Client: My target is a SET domain-containing protein from Cyanophyceae: MALHQSSSTMAALPTATTPISSSIAQEPNQDNLQMTCTGSILVNDLDFTVFFTREAGFSRIELRRRSSGQRIAETFLSYDRNNSKGQAIWRGSVNDMADVTLVHLSNRPARVGDQVSVGYDGQWGRGTCR

My starting design is an antibody Fv: VH: QVQLQESGPGLVKPSETLSLTCTVSGFTLSFDLIHWVRQAPGKGLEWLGVIFSDGRTYYNTPFTSRLTISVDTSKNQFSLKLSSVTAADTAVYYCARQLGPVLFHWGQGTLVTVSS VL: EIVLTQSPDFQSVTPKEKVTITCRASQSTNNYLHWYQQKPDQSPKLLIKHTSTLQSGIPSRFSGSGSGTDFTLTINSLEAEDAATYYCQQSKGRRLTFGQGTKLEIK

Co-folded model of the target and the binder:
């Protein structure tokens, strides 16, 4: 993914997209997508917010106590690999003993409406990007 | 294309406040983290602190009493103020944008000399 | 605070030789350990992220390795343009630290 990579990617299966022409119209530029993906890990009384940009990917996550809204942790995620379904896996660490894993539940470039699965302390929750 | 540009006075008198601005372009300020890093002449890189686009800050411990980092999102500007400067604060000051876990985009740096 | 200690501080090296620079962390970085190159009067440039991932556009003669607290930057077959100061940097949390730097000169 990296910079603007609409025509030269390592991926052999790029999503067919119409190049966004800089016309007079003020249409959204997919290269500038910024969205948040939110959800809950109910067993752990946690809400999460994942921050996505086209440039950085799913690069940051905040965890908050569901009951109070207090932010209890935040960390950066790094791309790890794709799984056998072509879904990207991102990982980070909140502390030396707890990892965070994000799975992008799609094999296409991220877009609004996509879902993610977030794992923390052995528990998982689903989030939606908007 | 992402760009960061530091600006401010090149000379500051001892005991006064050093004030710098980092102007950013090529991205929309929303989820960004901007760091300030300095480098005294002939010395290594020293992390000063970070600000999120929402205004939250974290400072390197030795600077917590003297350092203020702020953001004006309407101007795409991040500011650094360091009070009560001495000659030890003479350095090149950089702003840098974090991309994932790394400082990927750097400004060109601006030299600030503390001298009477 | 995670203290990063590089070795050596300075090295003068013959072109085409292999160079190894080490970085030791005072506690685990969870492999959030990165390497930057800085040439005189320039801003630092990212070389390697997350211990071993080579940044796009960086020559393949650069490589990184290590885990936990002990990390290594390797330059195979040094080129004249590699004369620079090299820094390791950790980002395990939101408080960053840099190593003290390793200056390489080419004989």

How does it sit on the target?

Consultant: Every structure and binding effect here is computed rather than measured. H: and L: mark the heavy and light chains, each numbered sequentially, and target residues have no prefix.

The Fv covers a surface of strands and loops. H:F31 lies against M35, T36 and F51, while H:L33 and H:F52 meet R60. H:L33 and H:Q98 touch F76, whose backbone hydrogen-bonds to L:Y32. Salt bridges join H:R56 to E62 and E74, H:R97 to E55, and L:K92 to D96.

Client: Does H:L99H reduce binding?

Consultant: Yes, it sharply reduces predicted binding. This CDR-H3 leucine rests against E55 and A56, and with histidine no reliable pose emerges. A polar ring may fit poorly there.

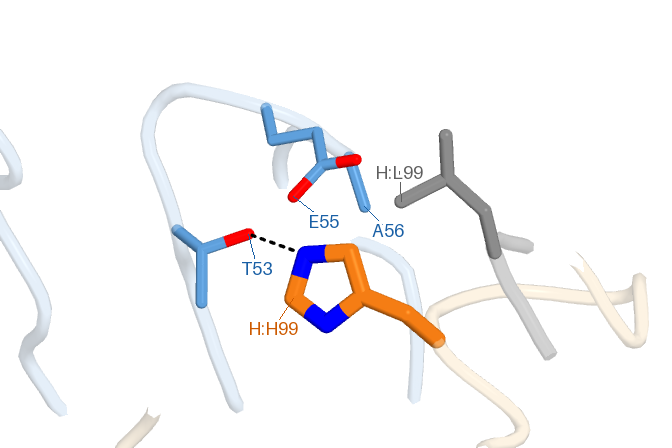
H:L99H is shown with the old side chain gray, the new one orange, and target residues T53, E55 and A56 blue. Only one of the repeated predictions is pictured each time, with dashes for its possible hydrogen bonds; the text follows the consensus of the predictions, so the two can differ.

Client: Does the H:L99Y mutant show enhanced affinity?

Consultant: No, predicted affinity is greatly diminished. Again the pose is too uncertain to read, but both results suggest that the spot beside E55 and A56 prefers an aliphatic side chain to a ring.

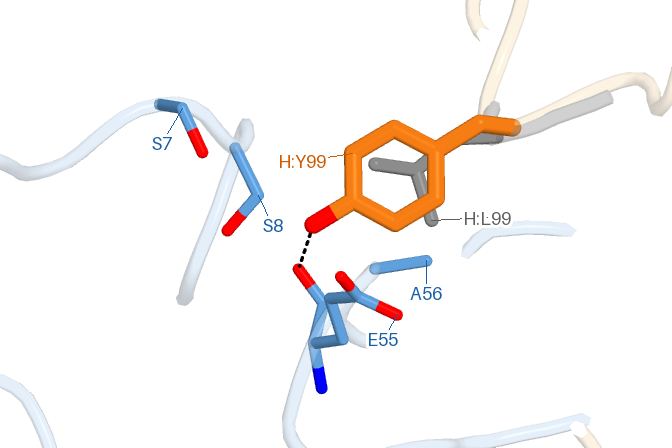
H:L99Y is shown with target residues S7, S8, E55 and A56.

Client: Is the Fv a worse binder after L:K92R?

Consultant: No, it is predicted to bind about the same. Arginine in CDR-L3 keeps lysine's salt bridge to D96, so either positive side chain seems to serve. Lysine stays.

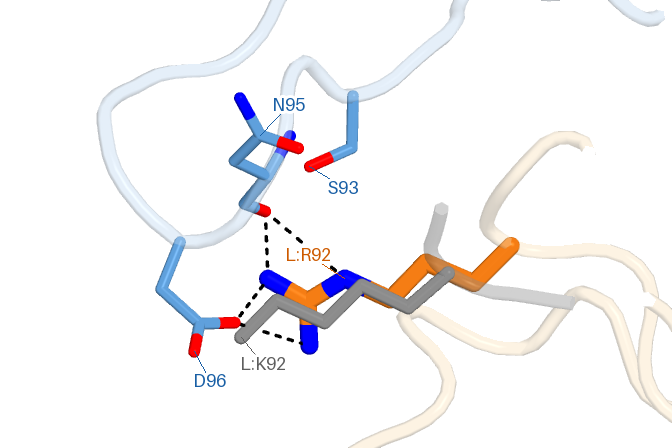
L:K92R is shown with target residues S93, N95 and D96.

Client: Does L:Y32S reduce binding?

Consultant: Yes, modelled binding falls. Serine in CDR-L1 loses tyrosine's hydrogen bond to the F76 backbone and only grazes S78, probably because it is too short. H:F31 also loses its backbone hydrogen bond to R60.

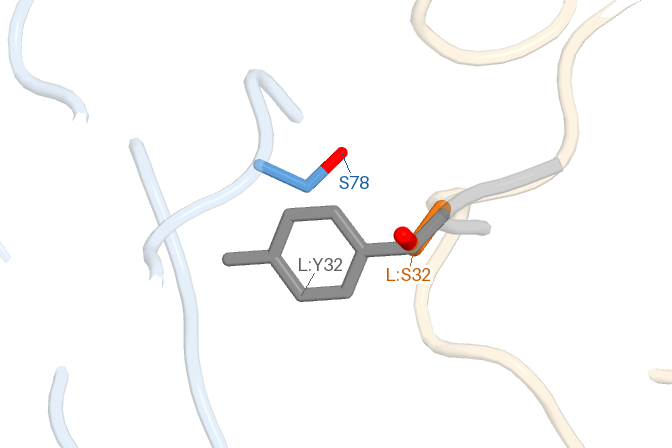
L:Y32S is shown with target residue S78, the old binder overlaid on the new pose.

Client: Does L:R94F enhance affinity over the parent sequence?

Consultant: Yes, predicted affinity is enhanced. This CDR-L3 arginine has no stable target contact, whereas phenylalanine nestles against R60, E74 and F76. The ring plausibly covers their nonpolar portions while removing a positive charge near R60.

L:Y32 also gains packing against F76, though H:L33 leaves F76, H:F52 leaves E74, and H:R56 loses its bridge to E62. The mutation joins the parent sequence.

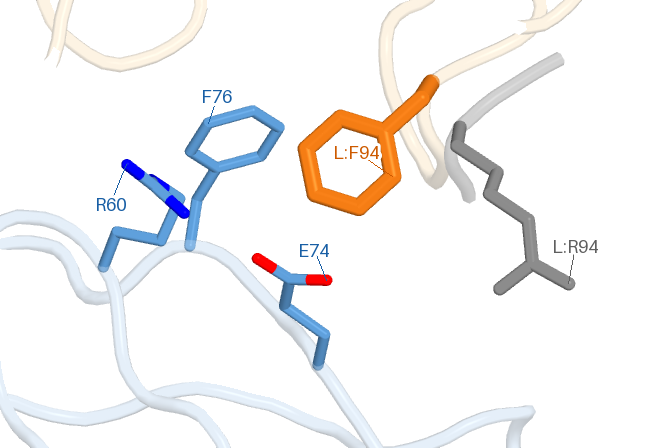
L:R94F is shown with target residues R60, E74 and F76.

Client: Is it a worse binder after H:Y58D?

Consultant: Yes, it is expected to bind worse. Neither residue at this CDR-H2 position steadily touches the target, but H:F52 loses contact with R60. The tyrosine may support the loop that positions H:F52.

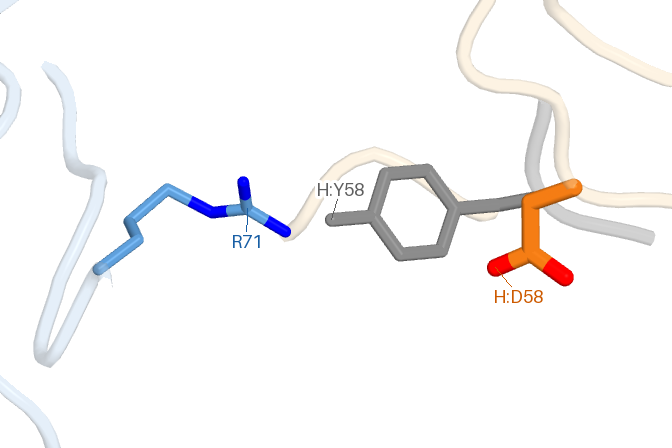
H:Y58D is shown with target residue R71.

Client: Does H:S30K reduce binding?

Consultant: No, it increases predicted binding. This CDR-H1 serine hydrogen-bonds to Q34 in the starting design but only brushes it in the current parent sequence. Lysine lies against Q34, its longer chain probably offering more contact surface. The mutation is carried forward.

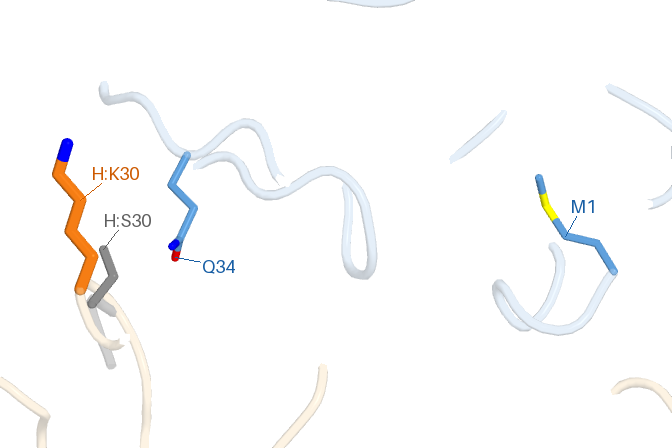
H:S30K is shown with target residues M1 and Q34.

Client: Does the H:F104Y mutant show enhanced affinity?

Consultant: No, computed affinity is diminished. This CDR-H3 phenylalanine makes no lasting target contact, while tyrosine reaches E55 and the pose shifts. L:Y32 gains a hydrogen bond to S78, but packing is lost between H:K30 and Q34, H:F52 and R60, and H:Q98 and F76. Accommodating the hydroxyl apparently costs more than it returns.

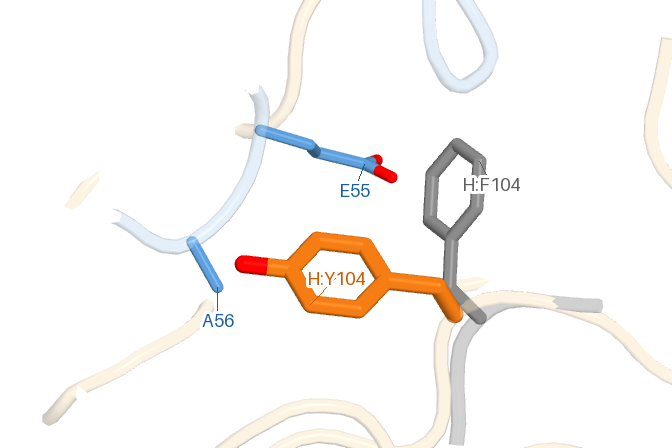
H:F104Y is shown with target residues E55 and A56, the old binder overlaid on the new pose.

Client: Is it a worse binder after H:F52L?

Consultant: Yes, it is predicted to bind worse. Phenylalanine leans on R60, whereas leucine only skims R60 and E74. An aromatic face can attract arginine's positive group, which may be what leucine lacks.

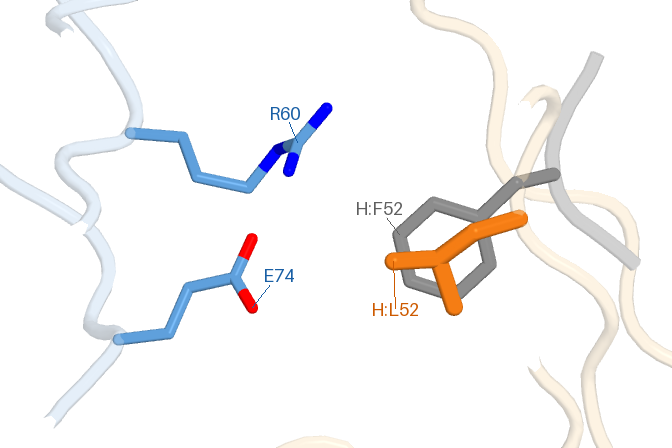
H:F52L is shown with target residues R60 and E74.

Client: Does H:P101A reduce binding?

Consultant: No, modelled binding increases. Both proline and alanine touch F76, so the contacts do not explain the gain. Releasing proline's backbone constraint might let CDR-H3 settle more comfortably. Alanine enters the parent sequence.

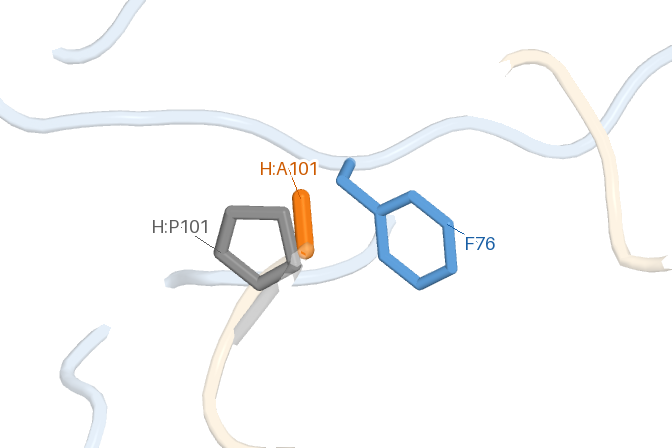
H:P101A is shown with target residue F76.

Client: On this new parent sequence, does H:F104Y enhance affinity?

Consultant: No, predicted affinity is greatly diminished. Where phenylalanine has no stable contact, tyrosine makes only glancing ones with E55 and A56. H:T28 gains a hydrogen bond to Q34, and H:F31 reaches the target's F52 and T53. However, H:K30 comes away from Q34, and R60 loses both its H:F52 contact and its backbone hydrogen bond with H:F31. On both backgrounds, the hydroxyl seems to disturb contacts elsewhere.

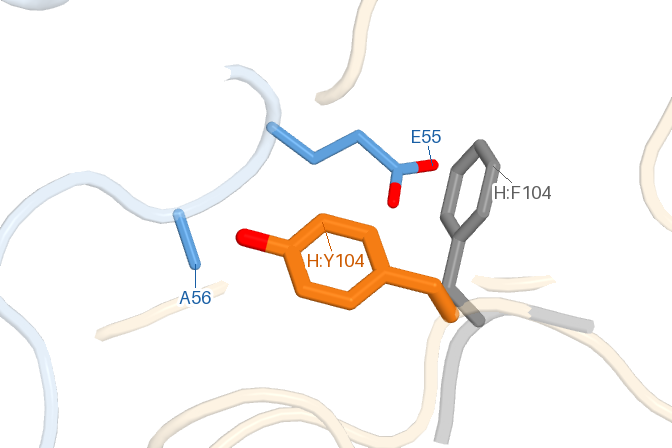
H:F104Y is shown with target residues E55 and A56, the old binder overlaid on the new pose.

Client: Is it a worse binder after L:Y32F?

Consultant: Yes, it is expected to bind worse. In the parent sequence, tyrosine now hydrogen-bonds to T75 and the backbones of F76 and S93, with its ring against F76. Phenylalanine keeps only the ring contact, and L:N30 loses its packing against S93. This points to the hydroxyl as an important anchor.

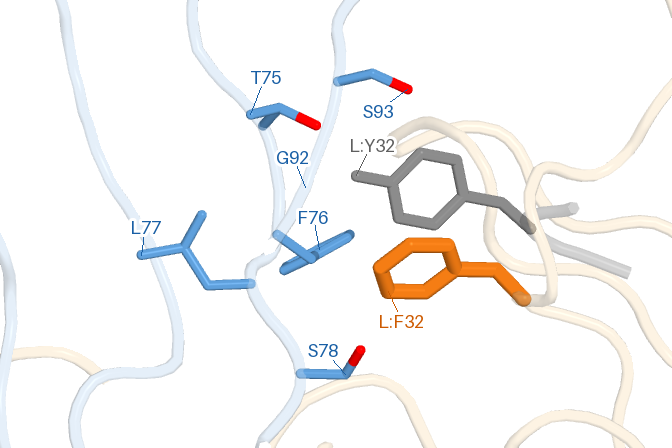
L:Y32F is shown with target residues T75, F76, L77, S78, G92 and S93.

Client: Does L:L96F reduce binding?

Consultant: No, predicted binding holds. This CDR-L3 leucine has no steady partner on the target, while phenylalanine reaches F76 in a shifted pose. L:N30 gains a hydrogen bond to D96, but H:F31 loses its backbone bond to R60. The changes may cancel, and leucine stays.

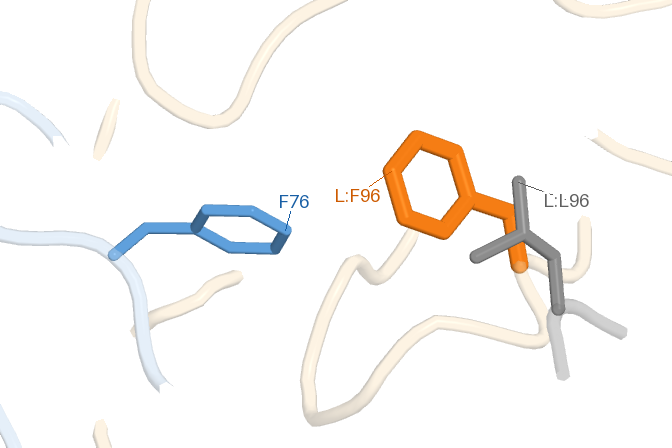
L:L96F is shown with target residue F76.

Client: Does the L:Y32K mutant show enhanced affinity?

Consultant: No, computed affinity is diminished. Lysine still lies against F76 but makes none of tyrosine's hydrogen bonds. Together with serine and phenylalanine, it suggests that this site needs a hydroxyl held out on a rigid ring.

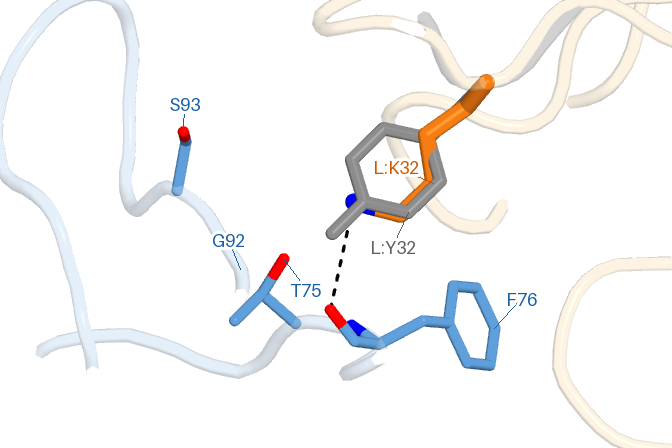
L:Y32K is shown with target residues T75, F76, G92 and S93, the old binder overlaid on the new pose.

Client: Is it a worse binder after H:F52W?

Consultant: Yes, it is predicted to bind worse. Tryptophan trades phenylalanine's R60 contact for packing and a hydrogen bond with E74. H:L33 picks up R60, but L:Y32 loses its bonds to T75 and the S93 backbone. Aromaticity alone seems insufficient, and ring size probably matters too.

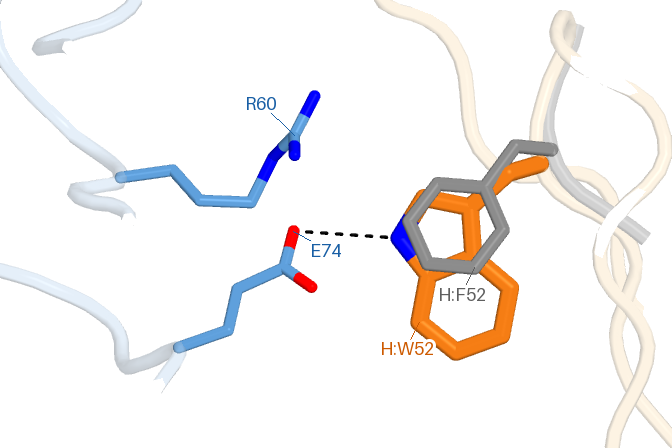
H:F52W is shown with target residues R60 and E74.

Client: Which design comes out best overall?

Consultant: The one carrying H:S30K+H:P101A+L:R94F, which is predicted to bind far better than the start and has a confidently modelled interface. Its sequence is: VH: QVQLQESGPGLVKPSETLSLTCTVSGFTLKFDLIHWVRQAPGKGLEWLGVIFSDGRTYYNTPFTSRLTISVDTSKNQFSLKLSSVTAADTAVYYCARQLGAVLFHWGQGTLVTVSS VL: EIVLTQSPDFQSVTPKEKVTITCRASQSTNNYLHWYQQKPDQSPKLLIKHTSTLQSGIPSRFSGSGSGTDFTLTINSLEAEDAATYYCQQSKGFRLTFGQGTKLEIK

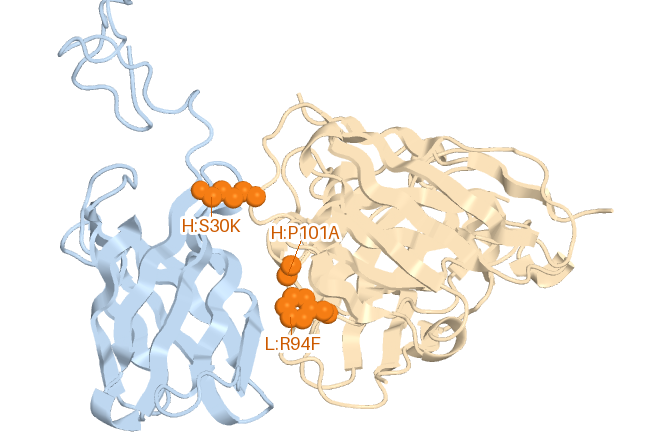
The final complex is shown with the target pale blue, the binder pale orange, and the side chains changed by H:S30K+H:P101A+L:R94F as orange spheres.

Client: What does this target want from a binder?

Consultant: The predictions favor close packing around F76, supplied by H:Q98, a small H:A101, and the rings of L:F94 and L:Y32. Tyrosine is preferred at L:32, where it also hydrogen-bonds to T75 and the target's backbone. R60 favors a phenylalanine-sized ring at H:52, and every mutant seen to weaken that contact has poorer predicted binding.

Around this center, the predictions favor a long side chain at H:30 against Q34 and leucine at H:99 against E55 and A56. Either lysine or arginine at L:92 pairs with D96. H:F31 covers M35, T36 and F51, while H:R56 and H:R97 bridge to E74 and E55, though alternatives at those positions are untested.

They disfavor polar rings at H:99, tyrosine at H:104, aspartate at H:58, and leucine or tryptophan at H:52. A new contact is best judged together with whatever it displaces elsewhere in the interface.